# Supplementary note: single substitutions in a nanobody against a DUF4404 domain-containing protein

## Sequences and site

Target, DUF4404 domain-containing protein from an unclassified Lentisphaerota bacterium: MPSRTIQELSEKIKNARIGKVEKDELVKLISSLKTELEGLSATNKEHAESIANFAEASAHEAVKKEQNPELREISIKGLTTSVEDFEALHPSLVKIVNRISVMLSNIGI

Starting nanobody, 125 residues: EVQLQASGGGFVQPGGSLRLSCAASGYTSSIYFIGWFRQAPGKEREFVSAIFGGSTPITYYADSVKGRFTISRDNSKNTVYLQMNSLRAEDTATYYCAPPRFSFDGSFTAKYDYWGQGTQVTVSS

Predicted complex (target, then binder):
Amino acid sequence: MPSRTIQELSEKIKNARIGKVEKDELVKLISSLKTELEGLSATNKEHAESIANFAEASAHEAVKKEQNPELREISIKGLTTSVEDFEALHPSLVKIVNRISVMLSNIGI
Amino acid sequence: EVQLQASGGGFVQPGGSLRLSCAASGYTSSIYFIGWFRQAPGKEREFVSAIFGGSTPITYYADSVKGRFTISRDNSKNTVYLQMNSLRAEDTATYYCAPPRFSFDGSFTAKYDYWGQGTQVTVSS
């Protein structure tokens, strides 16, 4: 269920050791993602759950103190490619995912 | 809900090849996230390979099969394939396809407890 996964993601970000500005912005983006995935779940349940799973994995790896570079790379790539085919029908979802991916890629630089 | 059916197993000698198919139903769109898993008698289920993403898919393989197995997708048929080359006795197992879940420890697991019948691959001289 994507809502449960996204709620868990939001709690991970709130409790993470990252800057307050990044935390606040990511929480807002995650809230927007939740809304888009709830809409997508009505017609594409498996896709919505997979997007949520990659978003959670990406955020988890990005905020860890001792990151695994391979896991970080594959999870962020999984997230961005998961929405590639939704550009036409779900452009807001694609924009939100890409923004999250950029922010997660920049954590720890 | 996705309904997945694995097929294409059989008997083959070491060094031989097989191609498994995973057909999906219950969706009108392409399959985006499919994993292959296997279970040999007396062993736990293990991850083999996964394919995910859209028109530029990402593939991932367990170390034990890298370089020998190739996962691919035909979106027009809603089917994922696993090409298995250079087969070895240790590849003998029942193979299942299922939607994967990416875990925080970096592994892929199946989302569901029930995977259907699977398809038997037996590698024996």

Residues are numbered sequentially along each chain as shown, not by an antibody scheme. Every structure and every effect on binding described here was computed with a structure prediction model; nothing was measured.

The predicted site on the target is formed by two helical stretches, E46 to H60 and L71 to V83, and the loop that follows, E84 to F86. Its chemistry is mixed. F54, A57, L71 and I74 offer a greasy surface, S50, S75, T81 and S82 add small polar groups, and E46, E49, E56, E84 and D85 supply negative charge.

In the starting design, CDR1 placed Y32 against H47 and D85, with a hydrogen bond to D85, and F33 against H47, S50 and S82. In CDR2, F52 lay on F54, S55 hydrogen-bonded to D85, the backbone of T56 bonded to E84, and I58 rested on K77 and T81. In CDR3, F102 covered F54, A57, I74 and S75 while its backbone bonded to N53. F104 sat against E56, A57 and H60, K111 formed salt bridges with E46 and E49, and Y112 hydrogen-bonded to E46.

Each round below tested one substitution against the parent sequence, meaning the best design up to that point.

## Round 1: F52H

The first substitution replaced the CDR2 phenylalanine F52, whose only target contact was F54, with histidine. The variant scored far above the starting design in predicted binding, and F52H was carried into the parent sequence. H52 kept F54 and also reached the target's G78, T81 and S82, while the neighboring F33 gave up H47 and S50. Histidine is aromatic but polar, which probably suits a patch where a phenylalanine adjoins a threonine and a serine.

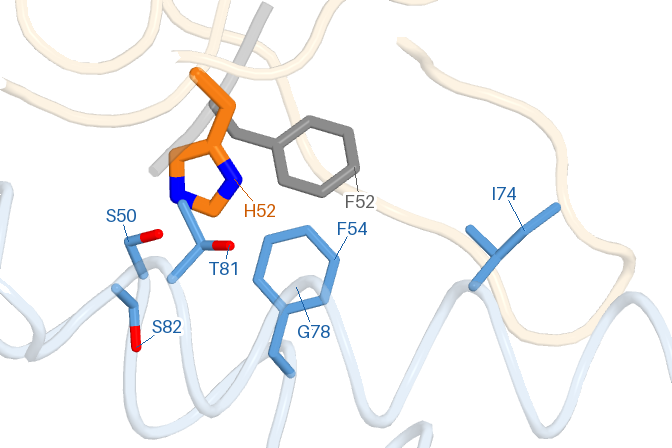
F52H in close-up, with the old side chain in gray, the new one in orange and target residues S50, F54, I74, G78, T81 and S82 in blue. Here and below, any dashes link polar atoms that lie close in one sampled model; the discussion ignores those that don't recur across predictions.

## Round 2: F33R

F33, in CDR1, now lay against the target's F54. Here it was exchanged for arginine. The predicted effect was strongly negative, and the parent sequence was unchanged. The model no longer settled on a trustworthy placement for the binder, so no contacts can be read for R33. A likely reason is that a charged side chain is a poor replacement for an aromatic one beside F54.

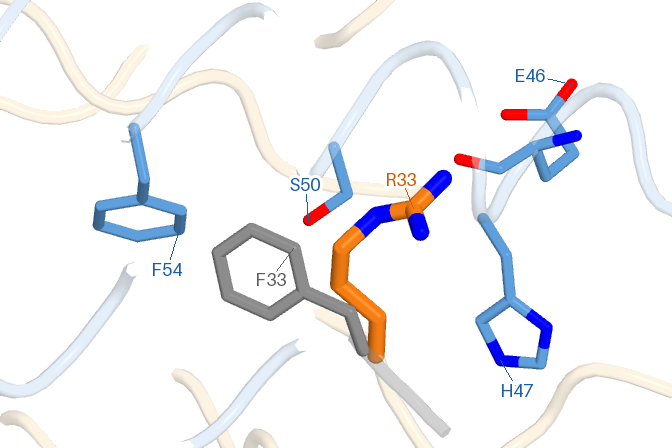
F33R, with the variant laid onto the earlier design's pose, near target residues E46, H47, S50 and F54.

## Round 3: F102L

In CDR3, F102 covered the target's F54, A57, I74 and S75, and its backbone hydrogen-bonded to N53. Leucine was substituted. Predicted affinity was about the same as the parent's, and the substitution was not kept. L102 retained the backbone bond to N53 and the contacts with F54, A57 and S75, exchanging I74 for L71. Both side chains are large and nonpolar, which may be why this greasy surface accepted either.

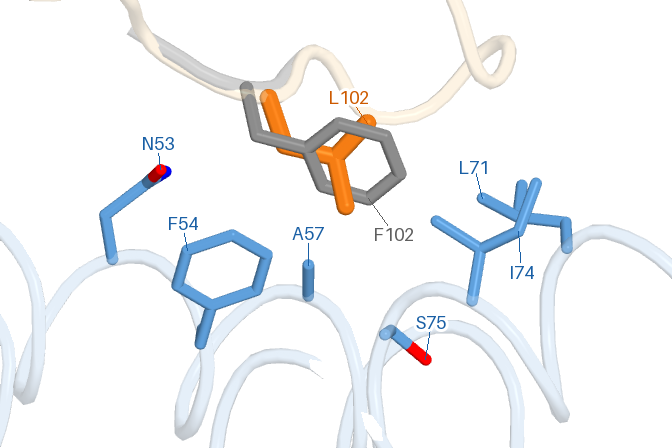
F102L beside target residues N53, F54, A57, L71, I74 and S75.

## Round 4: S55N

S55, in CDR2, made only marginal contact with the target's D85 in the current parent. Its replacement was asparagine, a longer polar residue. The variant scored level with the parent sequence, which stayed as it was. N55 brushed E84 as well as D85, but neither contact was substantial. One uncharged polar residue had replaced another, so a small effect is unsurprising.

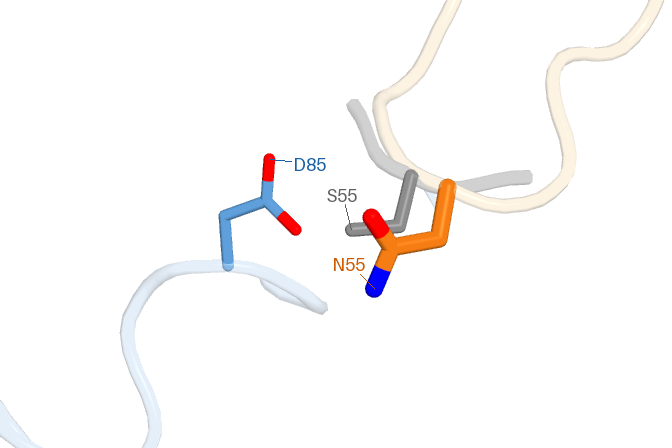
S55N near target residue D85.

## Round 5: F33Y

Position 33 was tested again, this time with tyrosine, which keeps the aromatic ring of F33 and adds a hydroxyl. The original residue still lay on the target's F54. The variant scored below the parent sequence, and F33 was retained. Y33 held on to F54 and gained S50, so the contact list does not account for the loss. The added polar group may be unwelcome next to F54.

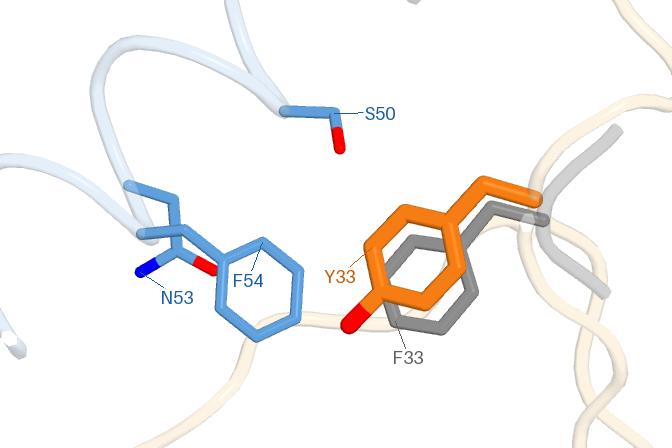
F33Y beside target residues S50, N53 and F54.

## Round 6: F104G

F104, in CDR3, rested against E56, A57 and H60 of the target. Glycine took its place, removing the side chain altogether. Predicted affinity was lower, and the parent sequence stood. G104 had no more than a glancing contact with L71, and all three earlier contacts were gone. The loss of side-chain contact is the probable cause.

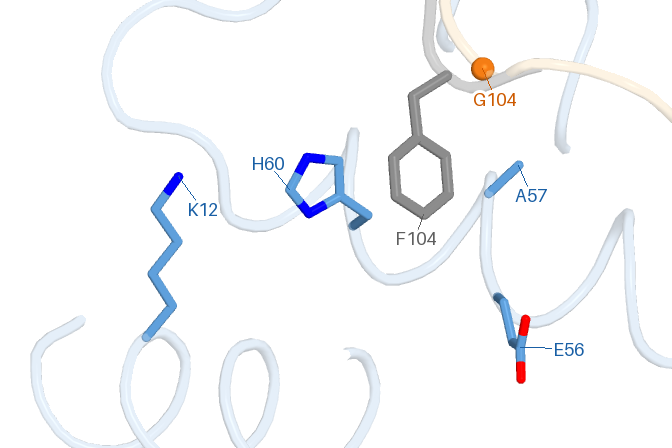
F104G with target residues K12, E56, A57 and H60.

## Round 7: Y32H

In the current parent, CDR1 residue Y32 lay on the target's H47. It was changed to histidine, a smaller aromatic that is also polar. There was no clear predicted effect in either direction, and Y32 remained. H32 kept H47 and added S82. The similar contacts fit the similar score.

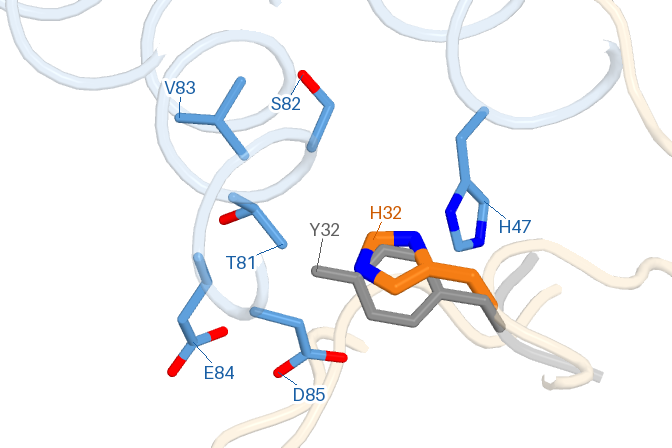
Y32H among target residues H47, T81, S82, V83, E84 and D85.

## Round 8: G54Y

G54, in CDR2, came only marginally close to the target's D85. Tyrosine was introduced there. The predicted effect was positive, and G54Y joined F52H in the parent sequence. The new contact was a hydrogen bond from the backbone of residue 54 to D85; no contact by the tyrosine ring itself was listed. The gain may therefore come from how the loop is held rather than from the side chain's own chemistry.

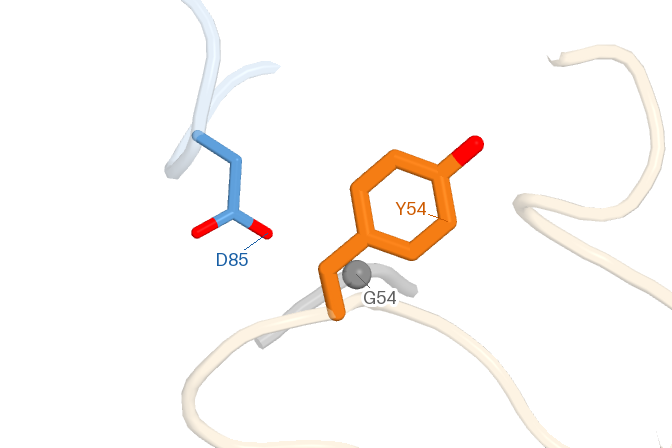
G54Y near target residue D85.

## Round 9: D105F

D105, in CDR3, had a slight contact with the target's L71. The substitution put phenylalanine there, trading a negative charge for a large greasy ring. The variant scored below the parent sequence and was set aside. F105 touched L71 as faintly as D105 had, so the contacts do not explain the drop. Greasy character alone evidently did not secure a better hold on the leucine.

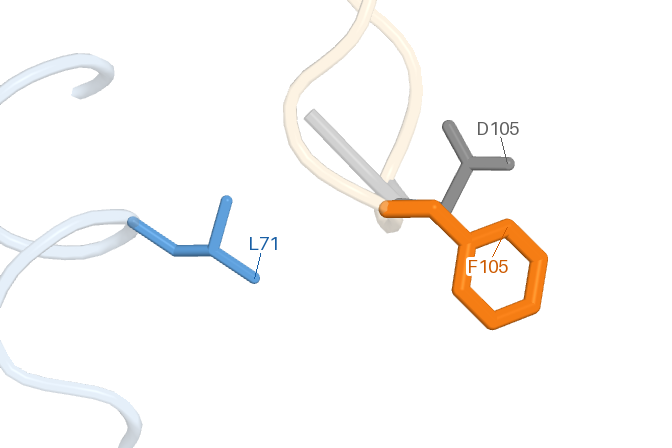
D105F near target residue L71.

## Round 10: Y112R

Y112, near the end of CDR3, lay against the target's E46 and hydrogen-bonded to it. Arginine replaced it, bringing a positive charge close to an acidic region. Predicted affinity was essentially unchanged, and the parent sequence kept Y112. R112 had no lasting contact with the target, although the binder's P99 moved onto E46. That new contact may have offset part of the loss.

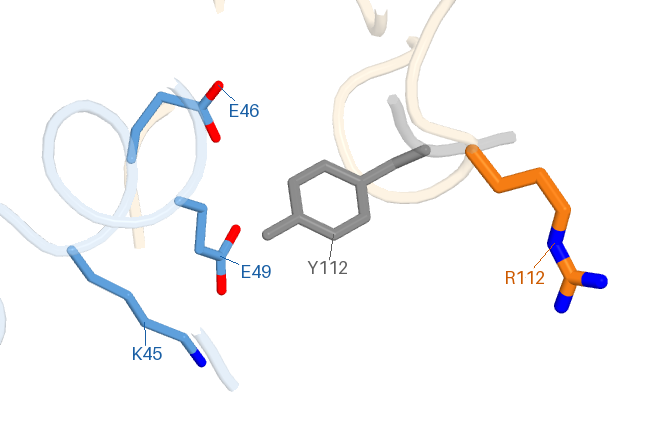
Y112R near target residues K45, E46 and E49.

## Round 11: Y32F

With G54Y in the parent, Y32 was more deeply involved than in round 7. Its side chain hydrogen-bonded to D85 and to the backbone of T81, and it also lay against S82, D85 and F86. Phenylalanine was substituted, which removes only the hydroxyl. The predicted effect was negative, and Y32 was retained. F32 shifted to H47, S50 and S82, and both hydrogen bonds disappeared. Phenylalanine cannot form them, which is the likely reason for the lower score.

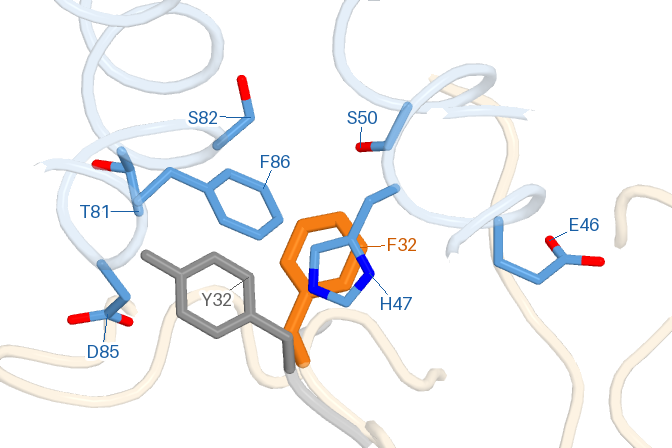
Y32F among target residues E46, H47, S50, T81, S82, D85 and F86.

## Round 12: F104H

F104 still sat against the target's E56, A57 and H60. Where round 6 had removed its side chain, this round supplied histidine. The variant scored above the parent sequence, and F104H was carried forward with F52H and G54Y. H104 stayed against E56 and H60, formed hydrogen bonds to both, and let go of A57. A polar aromatic probably suits this spot because two of its three neighbors can hydrogen-bond through their side chains.

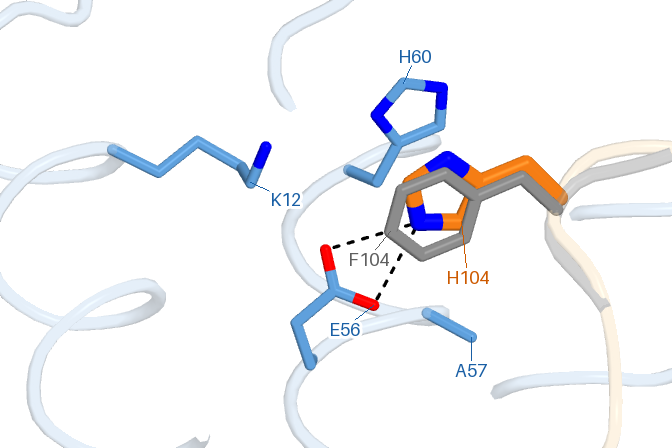
F104H beside target residues K12, E56, A57 and H60.

## Round 13: F102H

The same exchange, phenylalanine to histidine, was then made at F102, which covered F54, A57, I74 and S75 and bonded to N53 through its backbone. Predicted affinity was far lower, and F102 stayed. No dependable placement of the binder emerged, so the contacts of H102 are unknown. Histidine is more polar than phenylalanine or leucine, and that may be poorly matched to so greasy a surface.

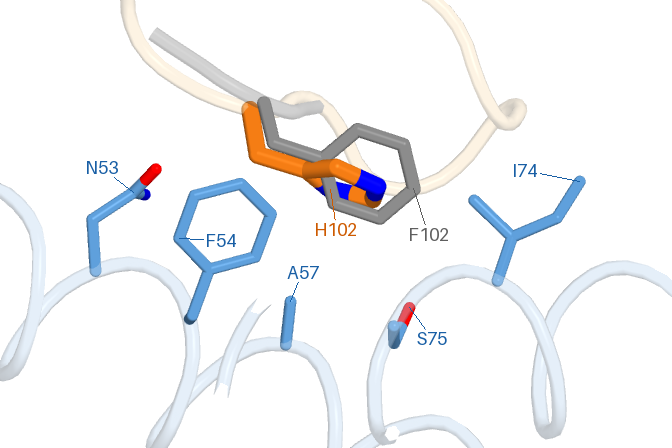
F102H against target residues N53, F54, A57, I74 and S75.

## Round 14: I58T

I58, in CDR2, rested on the target's K77 and T81. Threonine, smaller and more polar, was substituted. The score was about level with the parent's, and I58 was left in place. T58 kept only light contact with the same two residues. This contact therefore seems to contribute little to the prediction.

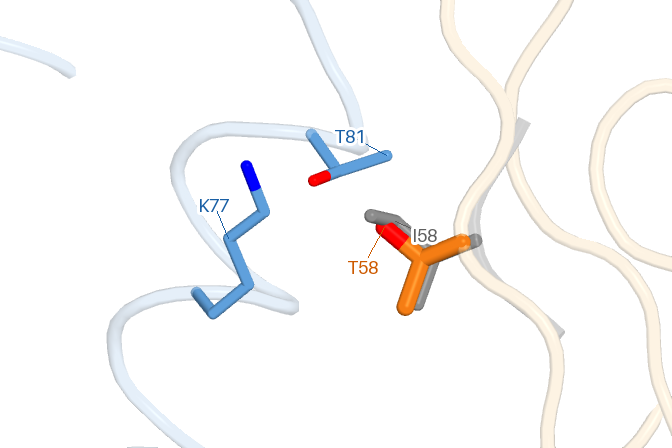
I58T near target residues K77 and T81.

## Round 15: H52L

The histidine gained in round 1 touched F54, G78, T81 and S82. It was now replaced by leucine. The variant scored far below the parent sequence, and H52 was kept. L52 touched the same four target residues, while the binder's Y32 lost its contact with F86. With the direct contacts unchanged, the difference may lie in polarity: both nonpolar residues tried here, phenylalanine and leucine, scored well below histidine.

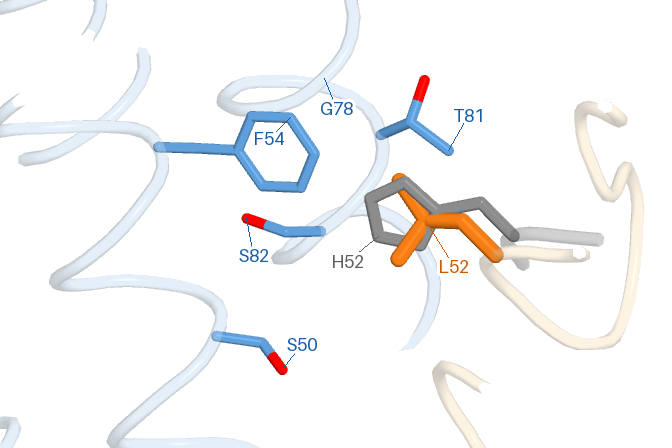
H52L among target residues S50, F54, G78, T81 and S82.

## Round 16: Y54G

This substitution reversed round 8, returning Y54 to glycine in a parent that now also carried F104H. The backbone of Y54 hydrogen-bonded to the target's D85. Predicted affinity was lower, so Y54 remained. The backbone bond moved to E84, and Y32 lost both its hydrogen bond to D85 and its contact with F86. Tyrosine at 54 thus appears to support Y32 indirectly.

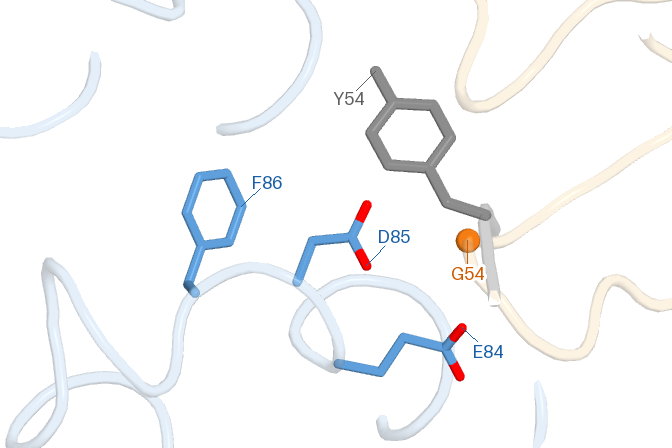
Y54G near target residues E84, D85 and F86.

## Round 17: F33A

F33, still against the target's F54, was cut back to alanine. The predicted effect was negative, and the parent sequence was unchanged. A33 had no lasting contact with the target. Y32 picked up S50 and H104 picked up A57, but Y32 lost its contact with D85 and its hydrogen bonds to D85 and the T81 backbone. Alanine is probably too small to fill the place of the phenylalanine.

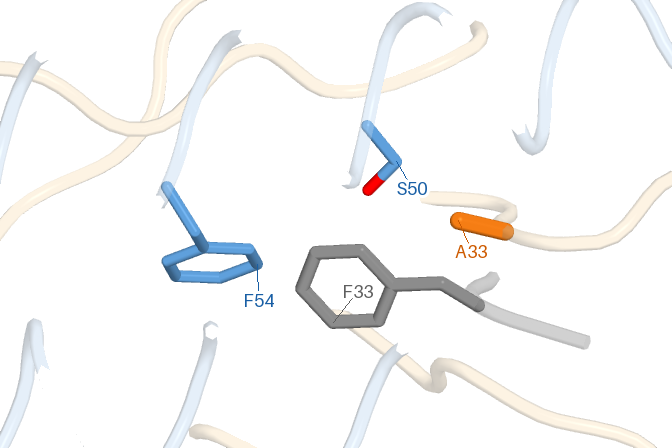
F33A near target residues S50 and F54.

## Round 18: G106D

G106, in CDR3, just grazed the target's L71. Aspartate was introduced, adding both a side chain and a negative charge. The variant scored far below the parent sequence, and G106 was retained. D106 made fuller contact with L71, while Y32 lost F86. More contact did not help here, perhaps because a charged group is a poor partner for leucine.

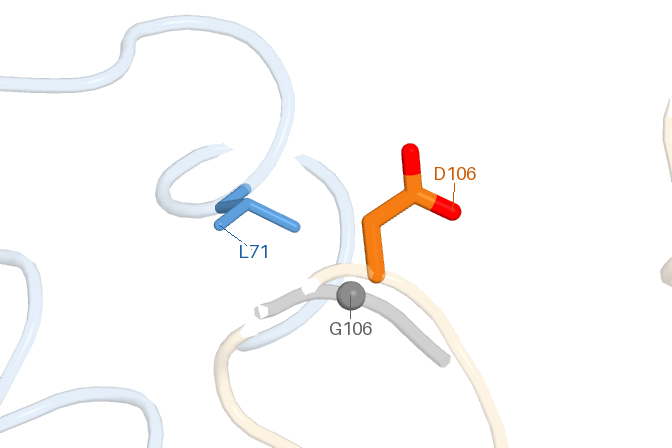
G106D near target residue L71.

## Round 19: F102T

F102 was replaced once more, now by threonine, which is small and polar. The parent residue covered F54, A57, I74 and S75, with its backbone bonded to N53. The predicted effect was strongly negative, and F102 stayed. T102 kept the backbone bond and added a side-chain hydrogen bond to N53, but its contacts with the other four residues were gone, as were Y32's hydrogen bond to D85 and contact with F86. The extra bond evidently did not make up for the lost greasy contact.

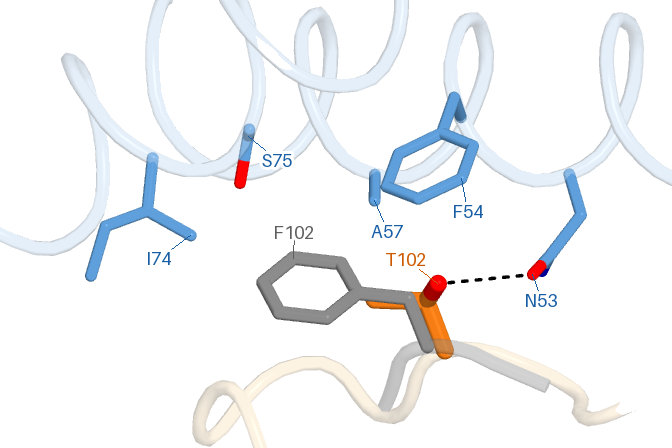
F102T beside target residues N53, F54, A57, I74 and S75.

## The final design

The best-scoring sequence carried F52H, G54Y and F104H, and its predicted affinity was far higher than that of the starting design.

Final nanobody: EVQLQASGGGFVQPGGSLRLSCAASGYTSSIYFIGWFRQAPGKEREFVSAIHGYSTPITYYADSVKGRFTISRDNSKNTVYLQMNSLRAEDTATYYCAPPRFSHDGSFTAKYDYWGQGTQVTVSS

Its interface was predicted with confidence. Beyond the contacts already described, S55 hydrogen-bonded to D85 through both backbone and side chain, T56 bonded to E84, K111 kept its salt bridges with E46 and E49, and V2 of the framework touched E46.

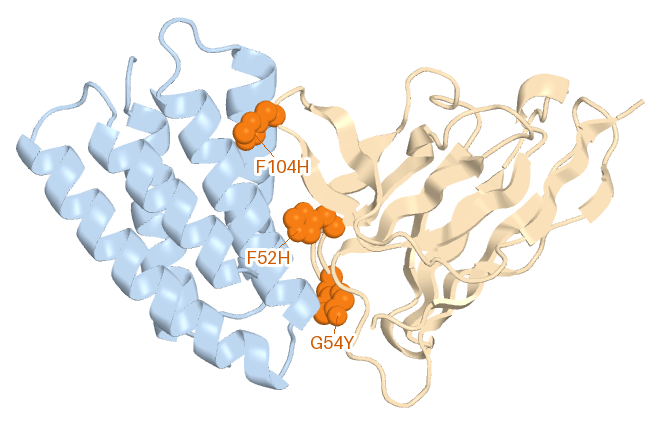
The whole final complex, with the target in pale blue, the binder in pale orange and the side chains that differ from the start as orange spheres.

## What this target wants from a binder

The predictions favor a binder that matches each part of this mixed surface separately. Position 102 carries the greasy center over F54 and A57 and needs a large nonpolar side chain: phenylalanine and leucine scored alike, whereas histidine and threonine were far worse. Position 33, also against F54, favors phenylalanine itself, since tyrosine, alanine and arginine all scored lower, arginine by the widest margin.

Polar aromatics are favored at two other positions. Histidine at 52 did far better than phenylalanine or leucine near F54, T81 and S82. At 104, histidine beside E56 and H60 scored above phenylalanine, and glycine scored below it.

Near D85, tyrosine is favored at 54 over glycine, in both directions of the exchange, though its benefit seems to run through the backbone and Y32. At 32, a tyrosine able to hydrogen-bond is preferred to phenylalanine. Histidine matched it there, but only in an earlier parent where Y32 did not yet make those bonds.

Positions 55, 58 and 112 tolerated the single change tried at each, so they look like places for adjusting other properties. K111 pairs sensibly with E46 and E49 but was never varied, so its importance is untested.

The predictions advise against polar or charged side chains over the greasy center, against aspartate at 106, and against phenylalanine at 105. They also caution against counting contacts alone: H52L kept its contacts and G106D gained one, yet both scored far lower.